A leucine near the start of a helix sat at the middle of the site, with a methionine from a second helix nearby and several acidic side chains around the rim. The target was a putative pre-16S rRNA nuclease from the Terrabacteria group, and the binder an 85-residue minibinder. All structures were models, and every effect on binding was predicted by evaluating them, not measured.

Target sequence: MRYLGLDLGTRTLGISLSDITKTIANTYKTIRFNEGDYLFLISQLKKIIEDEEIDKIVLGFPKNMNNTIGQRAEETILFKRMLEDACKIEVILQDERLTTVEANNYMINADMSRKKRKEKIDTLAANIILQTYLDKMKGR

Starting binder: MSPALRIMKNAAKYDPITEEEIDLFVSVIKGAFGGKYAEKLRKLKEMGKSEKVYKELKKIFKESKSEEEAQERVDKALDELLKEQ

Computed backbone of the complex, before any changes:
Amino acid sequence: MRYLGLDLGTRTLGISLSDITKTIANTYKTIRFNEGDYLFLISQLKKIIEDEEIDKIVLGFPKNMNNTIGQRAEETILFKRMLEDACKIEVILQDERLTTVEANNYMINADMSRKKRKEKIDTLAANIILQTYLDKMKGR
Amino acid sequence: MSPALRIMKNAAKYDPITEEEIDLFVSVIKGAFGGKYAEKLRKLKEMGKSEKVYKELKKIFKESKSEEEAQERVDKALDELLKEQ
Repeated sequence: MRYLGLDLGTRTLGISLSDITKTIANTYKTIRFNEGDYLFLISQLKKIIEDEEIDKIVLGFPKNMNNTIGQRAEETILFKRMLEDACKIEVILQDERLTTVEANNYMINADMSRKKRKEKIDTLAANIILQTYLDKMKGR
Repeated sequence: MSPALRIMKNAAKYDPITEEEIDLFVSVIKGAFGGKYAEKLRKLKEMGKSEKVYKELKKIFKESKSEEEAQERVDKALDELLKEQ
């Protein structure tokens, strides 16, 4: 079974997928949607959850930099509740402030095969969200 | 307008045809209220009233101007549906 990573934007949902060993996150799909149309997104995610045998979702959580809850964070919490109830799956909030830029810079600066890494480094935010969670769970 | 009300109004624009689509709509709404209506919605589904629930919720979310108004109307509508045969 795999984990799914989600980056909920205003008009796009970025989706990443772990391998079976839950070690590597890869970009999977981006779904465009009309602003606020979470029912549509959840209908699509329900199919993906069944088809890819997903057992946990990692959803980016956009707190303000001062650690306060803004409107985007409130919408994300609402989306989490809707998704959990409709799909009967655990949804974990992953703090996006864990510096998507810092994680990208770390991978860029530490890696010798930069050209092939460009595609992975240019991955959607959903990939970084999921990879950060996977690394944290393995003590990294 | 609160984020929850805006999202429910967006959901209310759909005209689901299948039982599966109606069930998805109701489940999304249940989650949006944090499970407050979970038991009532479960009972109404067992009574075969899912379509009536959908129609009432759609009307409420289209018409309501605040989350507080919507919740009050949902309370009343679900209780009335539970009283019917």

That leucine, the target's L39, met the binder's A11, Y14, L24 and V28, while the target's M82 met I7, V28 and A32. Two binder helices carried most of the contacts, with salt bridges from R6 to the target's E75 and from K30 to its D85. Each round made replacements in the parent, the best design up to then.

The first round, Y14L/K30H, lowered predicted affinity. The binder's Y14 had lain against the target's D37 and L39 and hydrogen-bonded to D37, a bond leucine's side chain cannot make. Histidine, being mostly neutral, would also weaken the salt bridge to D85. The variant had no reliable modelled placement, so these explanations were inferences from the parent.

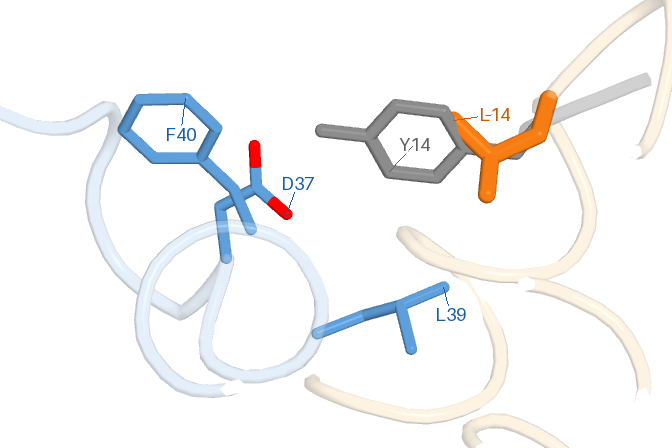
Y14L overlaid on the parent's pose near D37, L39 and F40, with the old side chain gray, the new one orange and target residues blue. In every panel, a dashed line is a polar contact in that particular model; the discussion ignores those that don't recur across predictions.

M8I/K30L was disfavored by the calculation. The binder's M8 had made no consistent contact, whereas leucine at 30 removed the charge paired with the target's D85. That loss was the more obvious suspect, but without a dependable model, an effect of M8I on the binder's own fold remained possible.

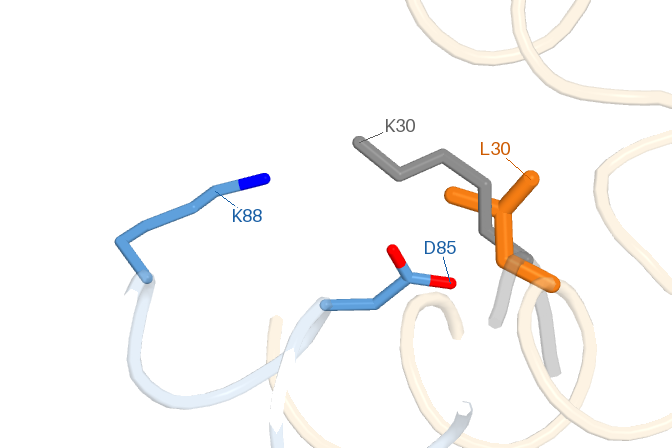
K30L beside the target's D85 and K88.

I7V/L24P was predicted to bind more weakly. The binder's I7 had rested on the target's Y38, L78 and M82, and L24 on L39 and S43. No clear binding geometry emerged. Valine removed just one carbon, while proline lacks a backbone NH and may have distorted the second helix.

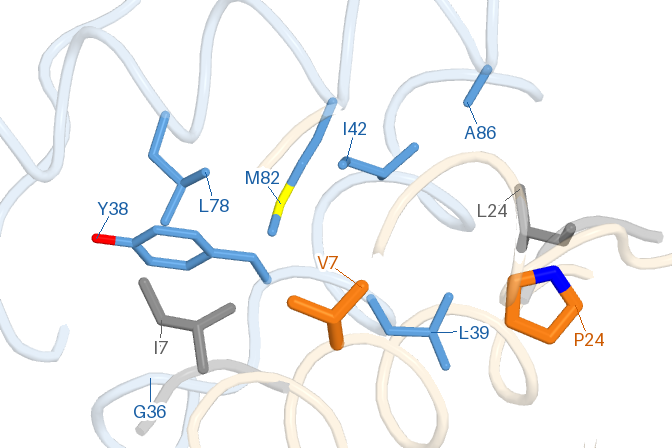
I7V/L24P overlaid on the parent's pose near the target's Y38, L39, I42 and M82.

With V28Y/K30R, predicted affinity decreased. The binder's V28 had nestled among the target's L39, I42 and M82, where a large ring with a polar tip might be hard to fit. Arginine kept the charge at 30, but the uncertain placement left open whether it could still pair with D85.

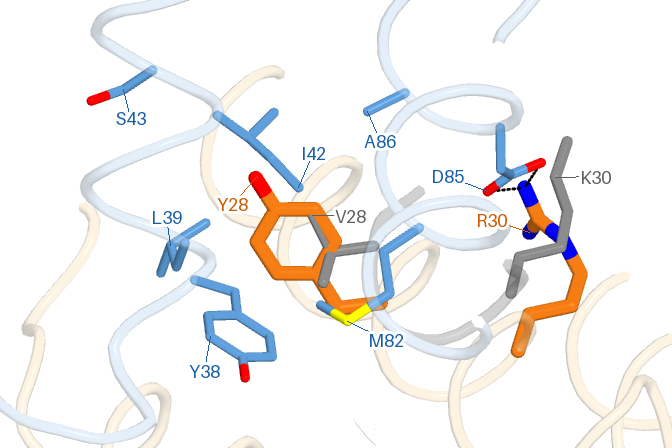
V28Y/K30R with the target's L39, I42, M82 and D85.

I7V/L24Y was expected to hurt. Alongside the trimmed side chain at 7, a rigid aromatic ring replaced the leucine lying on the target's L39 and S43. Crowding there was plausible, though the model did not settle well enough to show it.

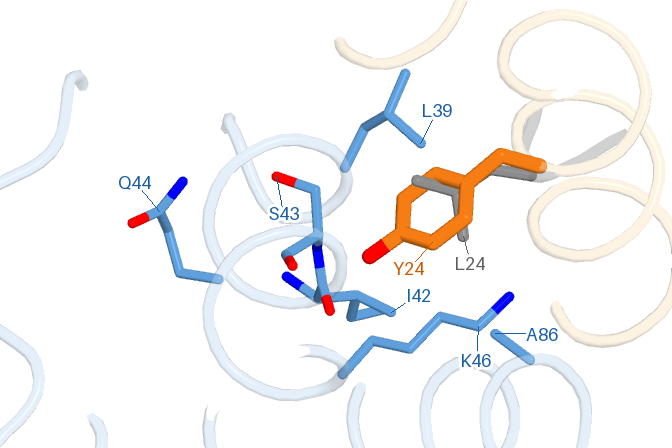
L24Y overlaid on the parent's pose near the target's L39, I42, S43 and K46.

Predicted affinity was lower for P3V/A11G, which could not be placed with confidence. The binder's P3 had touched the target's Q71 and E75, and A11 had set its methyl group against L39. Glycine removed that group and tends to loosen helices, while losing proline may have altered the start of the same helix.

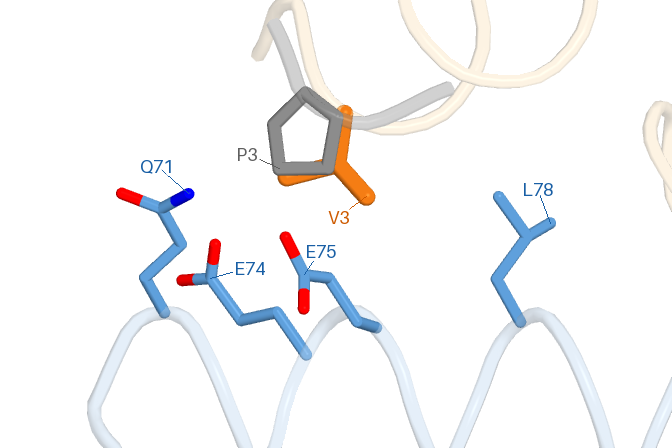
P3V near the target's Q71, E75 and L78.

The calculation disfavored I7M/Y14D. Methionine offered the target's Y38, L78 and M82 a longer, more flexible partner. Aspartate at 14 gave up the ring lying on L39 and put a negative charge near D37, its former hydrogen-bond partner. Repulsion seemed likely, although no trustworthy complex was obtained.

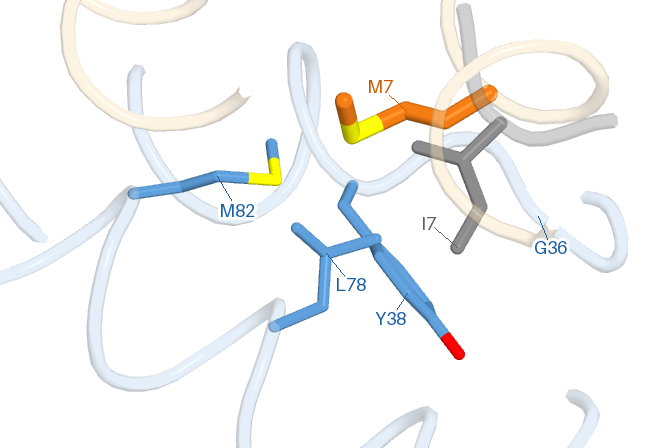
I7M among the target's G36, Y38, L78 and M82.

I7K/L24P also decreased predicted affinity and left the binding mode unresolved. Lysine brought a charge to the target's hydrophobic Y38, L78 and M82, where shedding its water would be costly, and proline again threatened the second helix. Either could have been enough.

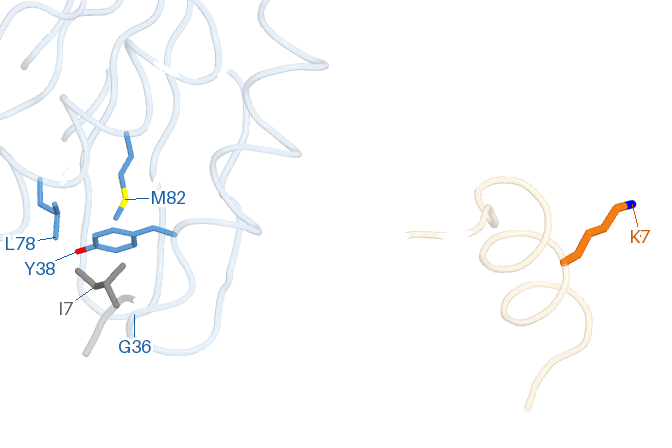
I7K overlaid on the parent's pose near the target's Y38, L78 and M82.

N10T/V28L was predicted to bind more tightly and became the parent. The binder's N10 had touched the target's G36 and hydrogen-bonded to the backbone of E35; threonine instead lay against G36 and D37. Leucine at 28 kept L39 and M82 but lost I42. Elsewhere, D85 lost both its salt bridge with K30 and its hydrogen bond to the backbone of the binder's G31, while K30 was no longer close to the like charge of the target's K88.

With so much lost, the contacts did not readily explain the gain. Leucine suits a helix better than valine and may have filled the space between L39 and M82 more fully, but neither replacement was tested alone.

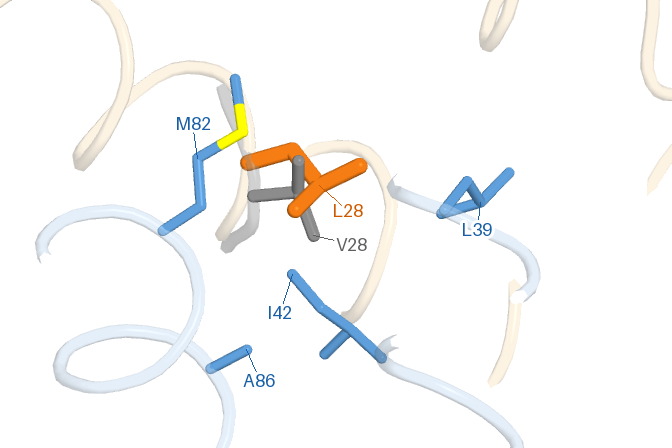
V28L among the target's L39, I42, M82 and A86.

Predicted affinity fell sharply with R6F/E20R. Phenylalanine could not replace the salt bridge from the binder's R6 to the target's E75. E20 had only grazed the target's K46, but arginine there would bring two positive charges together. Both changes looked electrostatically poor, though no credible arrangement emerged to confirm it.

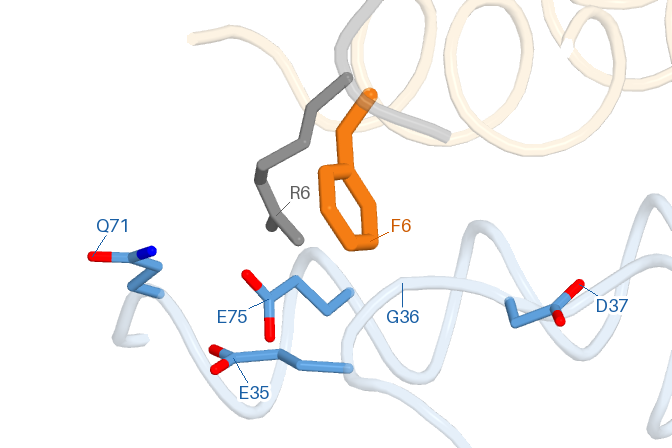
R6F overlaid on the parent's pose near the target's E35, D37 and E75.

A4E/G31W was strongly disfavored by the calculation and had no convincing placement. The binder's A4 had brushed the target's L78, and G31 had made glancing contact with L78, R81 and M82. Such light contact need not mean spare room: a glycine may simply let two helices approach closely. Tryptophan probably obstructed that approach, and glutamate put a charge beside a hydrophobic side chain.

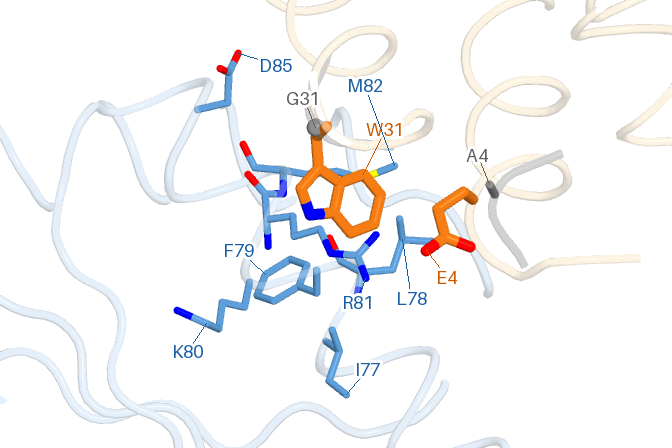
A4E/G31W overlaid on the parent's pose near the target's L78, R81 and M82.

K30R/G31Q was predicted to bind far more weakly. In this parent K30 lay against the target's D85, and arginine was a conservative substitute. Glutamine, like tryptophan, added bulk where glycine had faced R81 and M82. Crowding would fit both results at 31, but the complex was ill-defined and arginine could not be cleared.

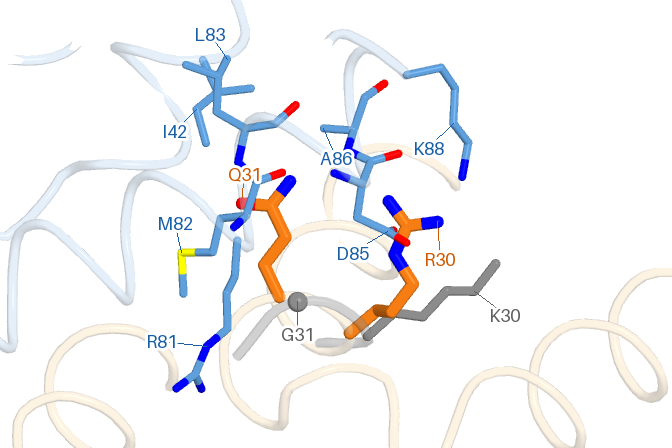
K30R/G31Q overlaid on the parent's pose near the target's R81, M82 and D85.

With I7V/L24I, predicted affinity increased greatly, and this design became the parent. Valine kept the contacts that I7 had by then, with the target's G36, Y38 and M82. Isoleucine at 24 held on to L39 and S43 and added I42 and K46. The binder's A4 also came to rest on L78, R6 on E35 and E20 on K46.

Branching nearer the backbone may have suited position 24, while a smaller residue at 7 may have let the first helix sit closer. I7V had appeared in two disfavored pairs on the starting design, so its partners there were probably the trouble, but the credit here could not be divided.

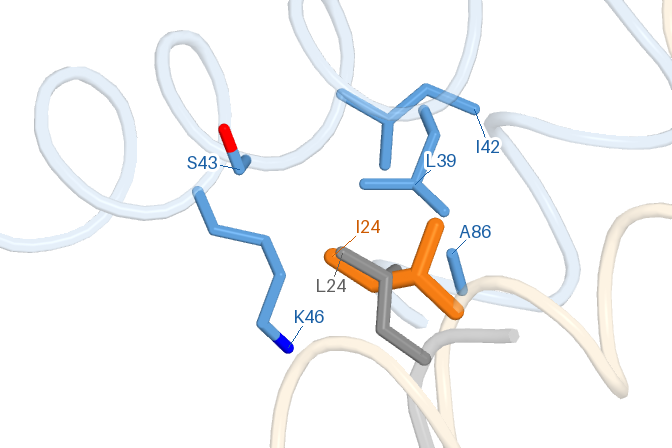
L24I against the target's L39, I42, S43 and K46.

I24F/K30Q was expected to hurt badly, and its position on the target was uncertain. Phenylalanine replaced the isoleucine fitted against L39, I42, S43 and K46; as with tyrosine, a ring may have been too bulky. Glutamine also removed the charge needed for the salt bridge to D85, which this parent had regained.

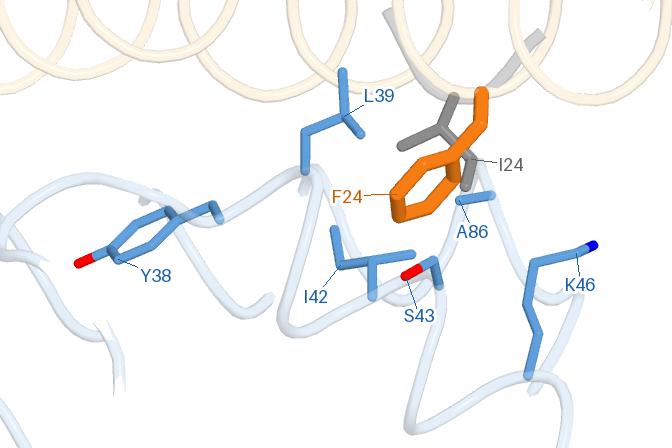
I24F overlaid on the parent's pose near the target's L39, I42, S43 and K46.

Predicted affinity was much lower for S27G/L28V. The binder's S27 had lain against the target's D85 and A86, hydrogen-bonding to D85 and to the backbone of A86. Glycine removed its hydroxyl and probably softened the helix, while the return to valine reduced the side chain facing L39 and M82. No firm model emerged to separate these effects.

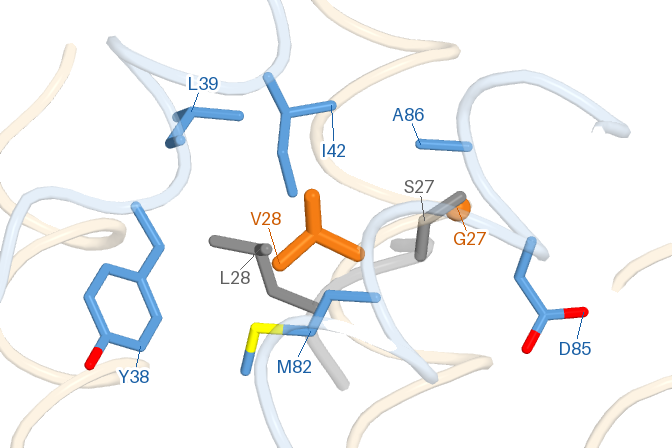
S27G/L28V near the target's L39, M82, D85 and A86.

The calculation weighed heavily against T10N/S27G, again without a secure placement. Asparagine returned where threonine had met the target's G36 and D37. Two large losses now shared S27G, which was consistent with an important role for the serine, though each included a reversion that might itself have been costly.

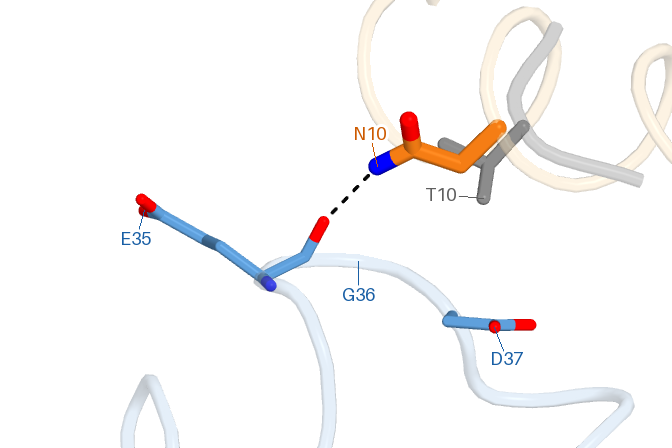
T10N beside the target's E35, G36 and D37.

A11T/L28A brought a large decrease in predicted affinity. Both positions had pressed on the target's L39, and L28 on M82 as well. Alanine at 28 would probably leave a gap, while threonine added a branched, polar group where a methyl had sufficed. The modelled complex was too doubtful to verify either idea.

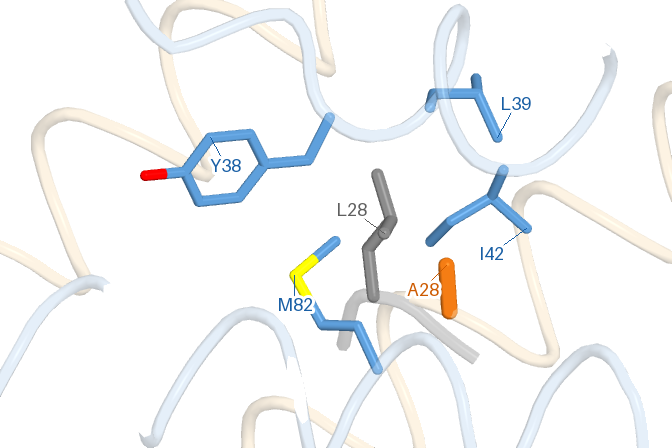
L28A facing the target's Y38, L39, I42 and M82.

A4T/T10N was predicted to bind much more weakly and gave no dependable geometry. Threonine put a hydroxyl where the binder's A4 had met the target's L78, and asparagine again replaced the threonine lying on G36 and D37. Both reversions at 10 had fared badly, suggesting a preference for threonine, although neither isolated it.

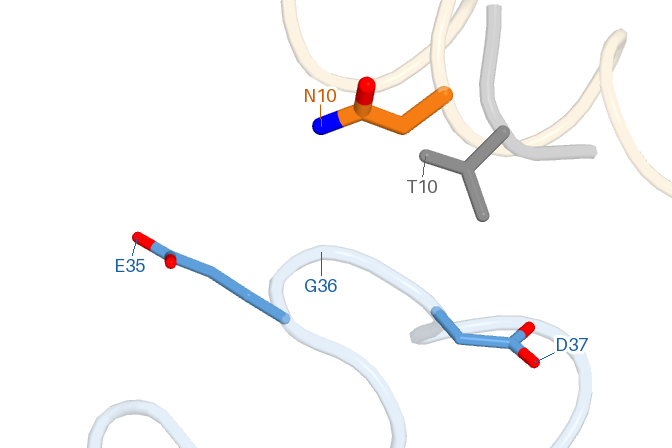
T10N near the target's loop residues E35, G36 and D37.

The best design overall was therefore the parent carrying I7V/N10T/L24I/V28L. It had a confidently modelled interface and much higher predicted affinity than the start.

Final binder: MSPALRVMKTAAKYDPITEEEIDIFVSLIKGAFGGKYAEKLRKLKEMGKSEKVYKELKKIFKESKSEEEAQERVDKALDELLKEQ

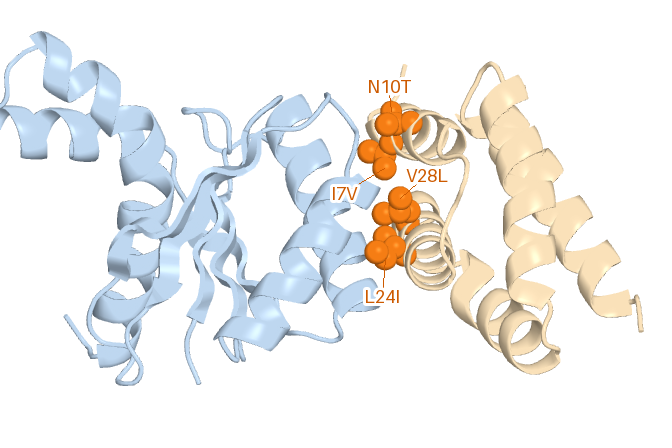
The whole final complex, with the target pale blue, the binder pale orange and side chains that differ from the start as orange spheres.

The predictions favored medium-sized aliphatic side chains over the target's hydrophobic centre: the binder's V7 against Y38 and M82, I24 against L39 and I42, and L28 between L39 and M82. Small residues flanked them, with A4 on the target's L78, A11 on L39, and G31 close enough to hydrogen-bond to R81 through its backbone. At the rim, they favored the binder's T10 along the G36–D37 loop, Y14 bonded to D37, S27 bonded to D85 and A86, and positive charges at 6 and 30 facing E75 and D85.

Because replacements always came in pairs, the warnings for individual positions remained inferences. The calculations argued against aromatic rings at 24 or 28, proline at 24, shrinking 28, enlarging 4 or 31, glycine at 11 or 27, a charge at 7, and like charges facing the target's D37 or K46.